The target was TonB from Odoribacteraceae, an outer membrane transport energization protein, and the sequence used may be a single domain of it. The modelled site spanned loops, neighbouring strands and the edge of a helix.

Target sequence: MSLFFLITLIFTFDQVHAIQKDKNIYSQEPYLYLNVDKLPRFKYKNMNVTDYLYSKMEWPNDLDGQFSMIVSFVVTKDGRVDNVKVEKSECDECNKEVIRVLMQMPGWKAGKVDNKNVDVKLYLPISFRLFDSSILPQ

Starting design, a 73-residue minibinder: MSDKELYAAVALSIYEIDDPEVKEAFWKVLEKAGDEEEFEGVETPDELFEKIFKTPEFEELKKVYEKYIKSLQ

Co-folded model of the target and the binder:
């Protein structure tokens, strides 16, 4: 093992430790959702996020099966959704529509730190099941 | 390292972790946390993570992350 590999390994280890020890990352906006006093919450009628997505998405034609996605986004201190990113998807053709609907969501309540509204980054797992009703006999 | 510190370390460094087992284990923890029936009414991170840290998915994340960290030494 060369000295060059040893230097590279030590540098990588120090970077991981620096990330773990840097409390400024935990206390700067957007806060990671585990580092807030109150989580952002979606409150819109009697709907959860999945209900809202189903009510607003224009699904691809003849979509049949179960699909899961993980998205990340920021709930801003004024309750808007920003910086939507699809982290993992079983339905790539759904990605643009999910982003569109998430960006339009009303009714997010901001998270809080020290009783003040703050921007918060969330990871949101989404699971949906669709059945192609066009196959049913008339 | 506490469960909360371990989770935070993974979440903050997920794009820099070069280990597919750790990434997949983290995504599975997030997928489990998306069970809205189990997490209904949760308002604080502590309530959310008390439930997450008891899951088999989180135990697997701990195992693969500790293995990953040892491989860096």
């Amino acid at each position: 093992m060369s000295l060059f590999f040893l230097i590279t390994l030590i540098f990588t280890f120090d970077q991981v430790h620096a990330i773990q020890k840097d409390k400024n990352i935990y206390s700067q906006e957007p806060y990671l959702y585990l580092n807030v006093d109150k989580l952002p919450r979606f409150k819109y009628k009697n709907m959860n996020v999945t209900d809202y997505l189903y009510s607003k998405m224009e699904w691809p034609n003849d979509l049949d099966g179960q699909f899961s996605m993980i998205v990340s986004f920021v709930v801003t201190k004024d309750g808007r959704v920003d910086n939507v990113k699809v982290e993992k998807s079983e339905c790539d053709e759904c990605n643009k529509e999910v982003i569109r609907v998430l960006m339009q969501m009303p009714g997010w309540k901001a998270g809080k730190v020290d009783n003040k509204n703050v921007d918060v980054k969330l990871y949101l797992p989404i699971s949906f099941r669709l059945f192609d009703s066009s196959i049913l006999p008339q | 390292m506490s469960d909360k510190e371990l989770y935070a370390a993974v979440a903050l460094s997920i794009y820099e972790i070069d280990d597919p087992e750790v990434k997949e284990a983290f995504w599975k923890v997030l997928e489990k946390a998306g069970d809205e029936e189990e997490f209904e009414g949760v308002e604080t991170p502590d309530e959310l993570f008390e439930k997450i840290f008891k899951t088999p998915e989180f135990e697997e994340l701990k195992k693969v992350y500790e293995k990953y960290i040892k491989s860096l030494q």

All structures and binding effects described here came from prediction rather than measurement. Each variant was built on the running best and compared with it.

## Variant 1: A11G

Against the starting design, A11G was predicted to give a poorer binder. Neither version could be placed reliably on the target, so contacts offered no explanation. Glycine's flexibility may have loosened the binder's helix 1.

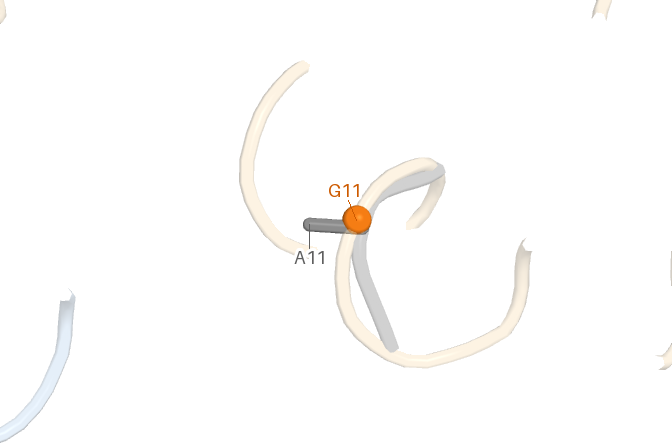
A11G, with the old binder overlaid on the new pose and no target residue near enough to draw; close-ups show old side chains gray, new ones orange and target residues blue. Only one of the repeated predictions is pictured each time, with dashes for its possible hydrogen bonds; the discussion ignores those that don't recur across predictions.

## Variant 2: L30K

Carrying L30K, the modelled complex appeared less stable than the running best. This put a charge in place of a hydrophobic side chain in the binder's helix 2, but the pose remained too uncertain to show why that hurt.

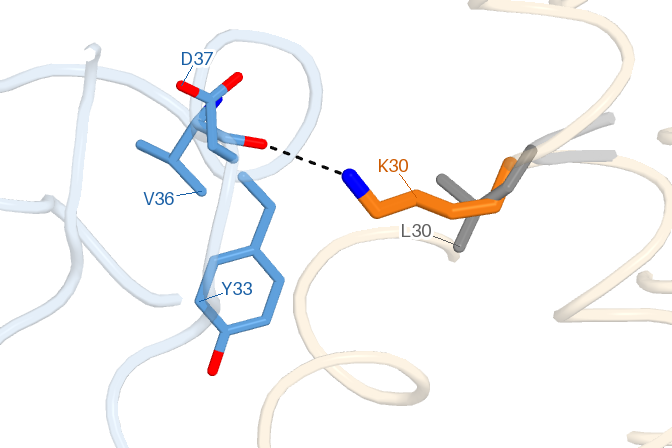
L30K, with the old binder overlaid on the new pose, beside target Tyr33, Val36 and Asp37.

## Variant 3: A11V

For predicted binding, A11V was strongly beneficial. A well-defined pose emerged, with the binder's Val11 in helix 1 resting against target Leu34. Valine's branched, nonpolar side chain probably reached this hydrophobic loop residue better than alanine or glycine could. The variant became the running best.

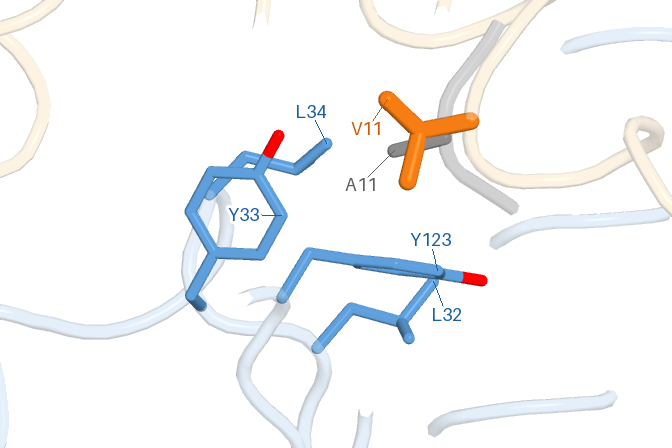
A11V with target Leu32, Tyr33, Leu34 and Tyr123.

## Variant 4: E24P

With E24P, predicted binding went down sharply. The binder's Glu24, in helix 2, had formed a salt bridge with target Lys88, whereas proline made no lasting contact. Binder Tyr7 and Ala8 also lost their packing against target Tyr33 and Leu34. Proline may have distorted the helix, so the salt bridge alone could not be blamed.

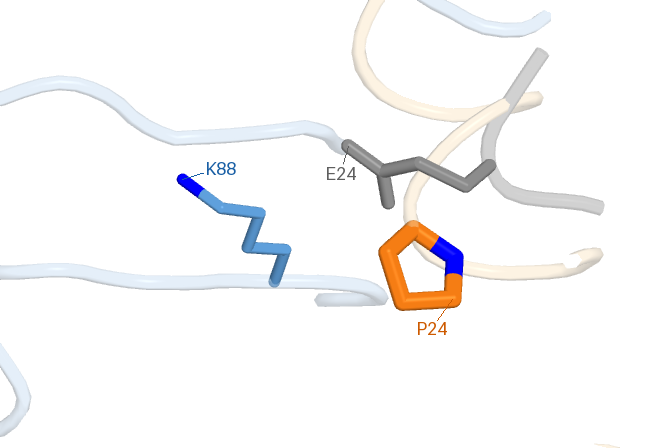
E24P with target Lys88.

## Variant 5: L30V

With the running best as the baseline, L30V kept predicted affinity about level. The binder's Leu30 had lain against target Ile70 and Tyr123, and the shorter valine reached only Ile70. Elsewhere, binder Glu36 gained a hydrogen bond to target Asn48, while binder Ala8 left target Leu34. A smaller hydrophobic residue seemed tolerable, but Leu30 was retained.

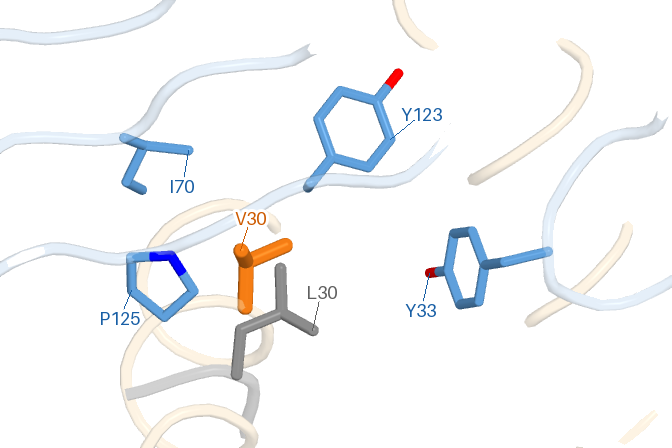
L30V with target Tyr33, Ile70, Tyr123 and Pro125.

## Variant 6: E43V

As a variant of the running best, E43V was a much weaker binder in the prediction. Glu43, in a binder loop, had formed salt bridges with target Lys38 and Arg41 and a backbone hydrogen bond with Leu39. With valine, the pose became uncertain, suggesting that this basic patch needed an acidic partner.

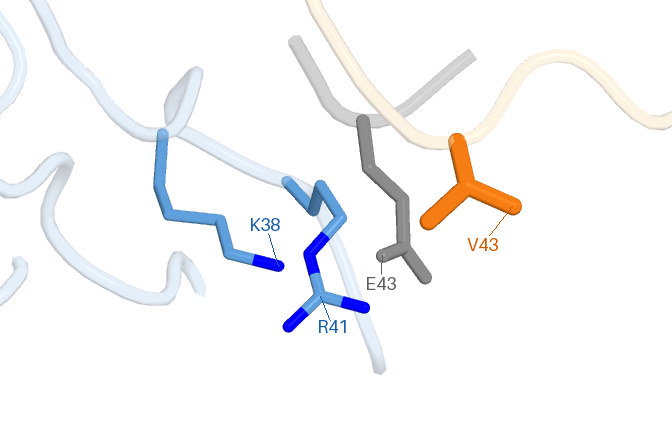
E43V overlaid on the earlier pose, with target Lys38 and Arg41.

## Variant 7: A8K

Against the running best, A8K was predicted to make a better binder. Like alanine, the binder's Lys8 in helix 1 touched target Leu34, and its long aliphatic stem may have covered more of it. Binder Glu36 gained a hydrogen bond and packing with target Asn48, while binder Tyr7 lost its packing against target Tyr33. A8K was carried forward.

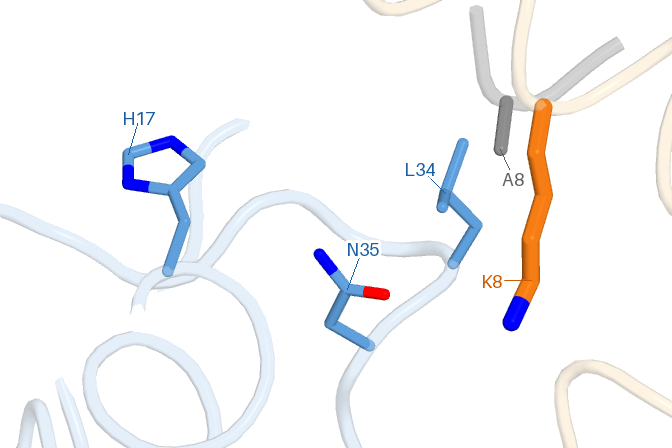
A8K with target His17, Leu34 and Asn35.

## Variant 8: V42S

Carrying V42S, the modelled complex appeared less stable than the running best. The binder's Val42 had only grazed target Leu39, and serine brushed Leu39 and Arg41. Binder Glu36 lost contact with target Asn48. Valine may have helped shape this binder loop more than it engaged the target.

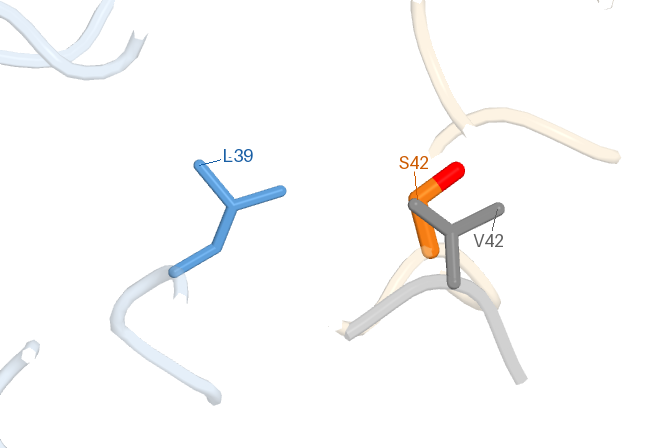
V42S with target Leu39.

## Variant 9: L12E and E24D

Together, L12E and E24D were beneficial for predicted binding. In the binder's helix 1, Glu12 lay against target Leu32 as leucine had. In helix 2, the shorter Asp24 gave up the salt bridge to target Lys88, which was evidently dispensable in this combination. The contacts did not explain the gain, and neither change could be credited alone. Both were kept.

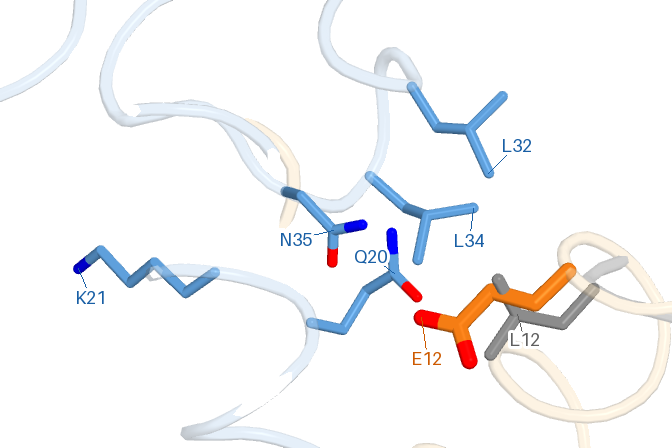
L12E with target Gln20, Lys21, Leu32, Leu34 and Asn35.

## Variant 10: Y15E

With Y15E, predicted binding fell steeply. The binder's Tyr15, in helix 1, had hydrogen-bonded to target Glu87, Lys121 and Tyr123, with additional packing against Glu87. The variant had no dependable pose. Glutamate probably lacked the ring's reach and may have been repelled by Glu87.

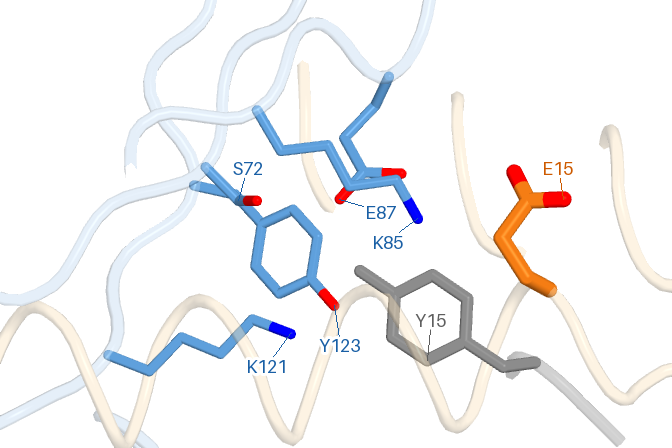
Y15E overlaid on the earlier pose, with target Ser72, Lys85, Glu87, Lys121 and Tyr123.

## Variant 11: Y7Q

Relative to the running best, Y7Q greatly lowered predicted affinity. The binder's Tyr7, in helix 1, had hydrogen-bonded to target Tyr33, and the variant could not be placed with confidence. Glutamine can also form hydrogen bonds, so the ring's length and rigidity probably mattered.

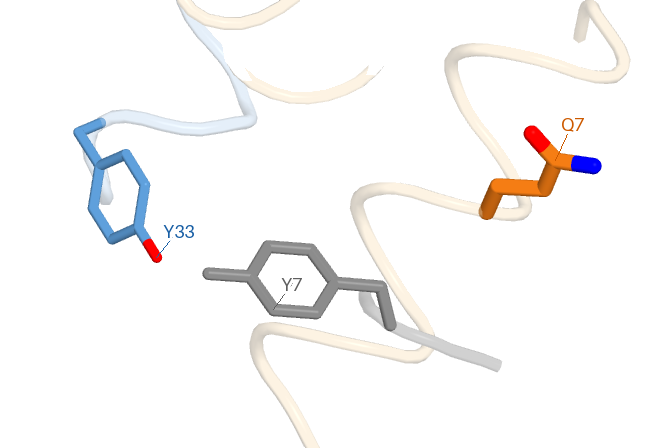
Y7Q overlaid on the earlier pose, with target Tyr33.

## Variant 12: K8D

The K8D variant was predicted to be a far weaker binder than the running best. The binder's Lys8 had leaned on target Leu34, but aspartate left the pose unresolved. Unlike alanine or lysine, aspartate favors helices poorly and holds its charge near the backbone, probably a bad match for a leucine neighbour.

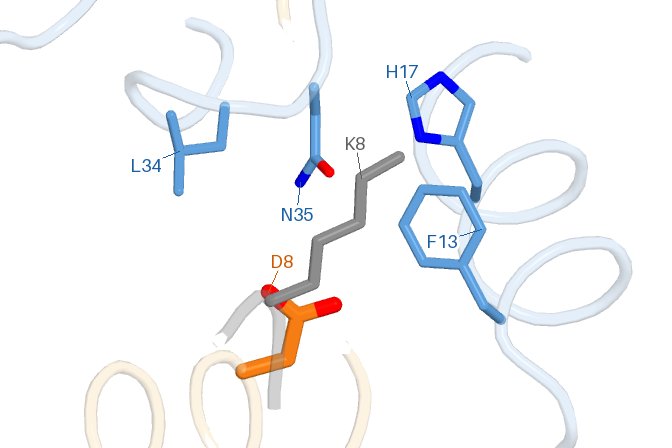
K8D with target Phe13, His17, Leu34 and Asn35.

## Variant 13: W27V

Against the running best, W27V was predicted to leave a much poorer binder. The binder's Trp27, in helix 2, had spread across target Ile70, Glu87, Lys88 and Tyr123. No reliable pose remained with valine, which was presumably too small to cover this strand surface.

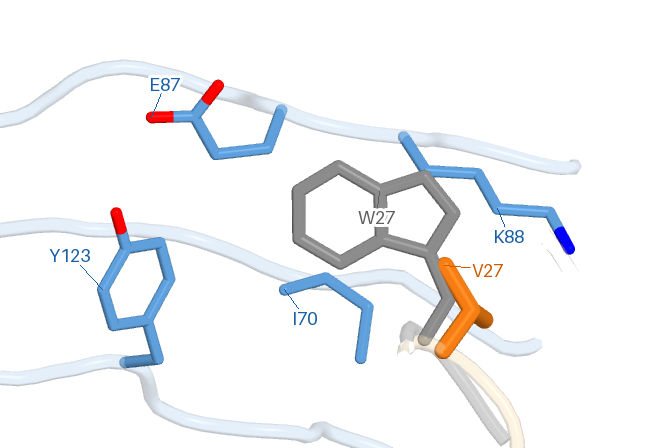
W27V with target Ile70, Glu87, Lys88 and Tyr123.

## Variant 14: V11Y

Carrying V11Y, the modelled complex appeared less stable than the running best. The binder's Tyr11 kept valine's contacts with target Tyr33 and Leu34, and it reached target Tyr123, hydrogen-bonding to its backbone. Despite further new contacts elsewhere, binder Tyr7 lost its hydrogen bond to target Tyr33, and binder Tyr15 lost those to target Lys121 and Tyr123. The bulky ring seemed to displace more useful interactions.

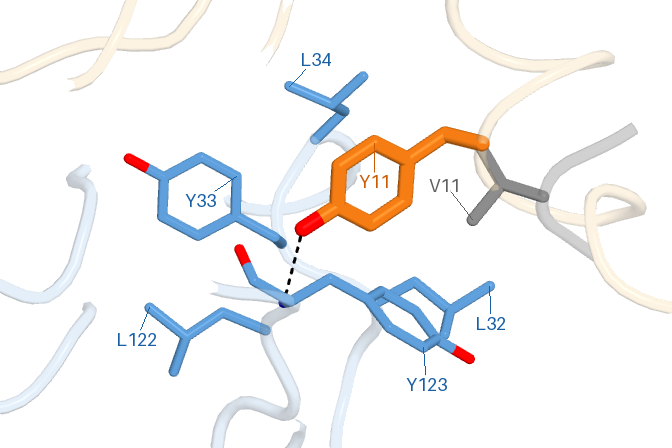
V11Y with target Leu32, Tyr33, Leu34, Leu122 and Tyr123.

## Variant 15: F49W

For predicted binding, F49W was highly detrimental. Both rings, in the binder's helix 3, sat against target Leu34. Binder Glu36 lost its hydrogen bond to target Asn48, while binder Tyr7, Lys8 and Glu43 gained contacts. These shifts did not account for so large a drop, though the bigger ring may have crowded its neighbours.

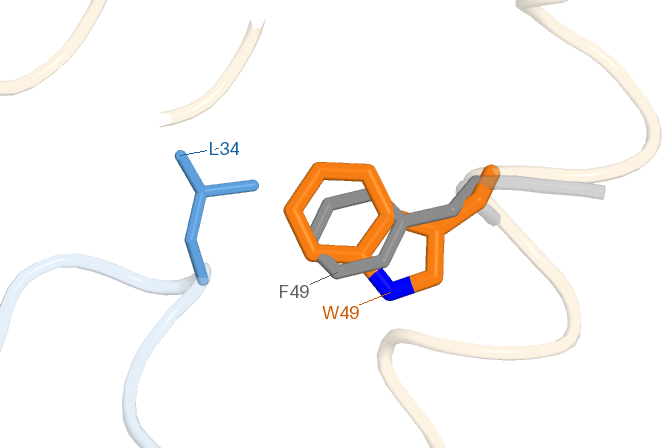
F49W with target Leu34.

## Variant 16: T44Q

With T44Q, predicted binding dropped markedly. Both side chains, in the binder loop just before helix 3, only skimmed target Asp37, Lys38 and Leu39. However, binder Glu43 lost its salt bridge to target Lys38, binder Pro45 left target Leu34, and binder Glu36 lost its hydrogen bond to target Asn48. Threonine often caps the start of a helix and may have held this segment in position.

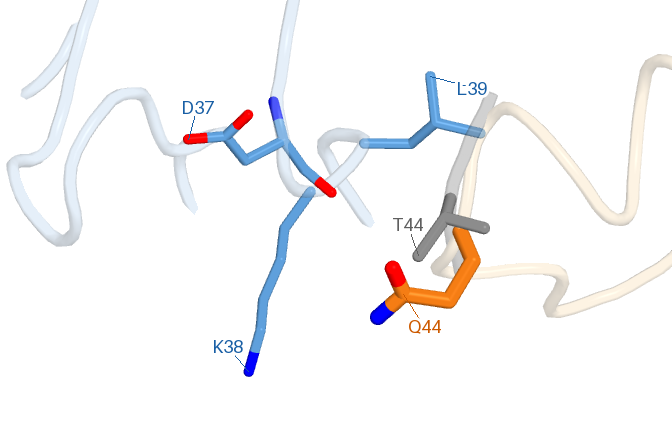
T44Q with target Asp37, Lys38 and Leu39.

## What the predictions favored

The best design was variant 9, carrying A8K, A11V, L12E and E24D. It was predicted to bind far better than the starting design.

Final sequence: MSDKELYKAVVESIYEIDDPEVKDAFWKVLEKAGDEEEFEGVETPDELFEKIFKTPEFEELKKVYEKYIKSLQ

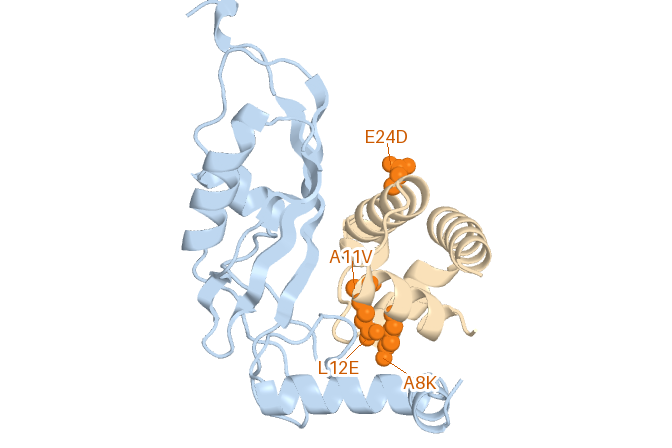
The whole final complex, with the target pale blue, the binder pale orange and side chains that differ from the start as orange spheres.

The predictions favored nonpolar cover for the target's Leu32–Leu34 loop. That meant a modest hydrophobic residue such as valine at binder position 11, lysine at 8 and phenylalanine at 49, supported by binder Pro45 and Leu48. Binder Tyr7 added a hydrogen bond to target Tyr33.

On the target's strands, they favored binder Tyr15 for hydrogen bonds, the broad ring of binder Trp27, and leucine or valine at position 30 against target Ile70. Binder Glu31, never varied, paired with target Lys88. Near target Lys38 and Arg41, they favored an acidic binder residue at 43, flanked by Val42 and Thr44.

The predictions argued against replacing the binder's aromatics at 7, 15 or 27 with smaller side chains, putting bulkier rings at 11 or 49, removing the charge at 43 or disturbing its neighbours. They also disfavored Asp8, Gly11, Pro24 and Lys30 in the binder's helices.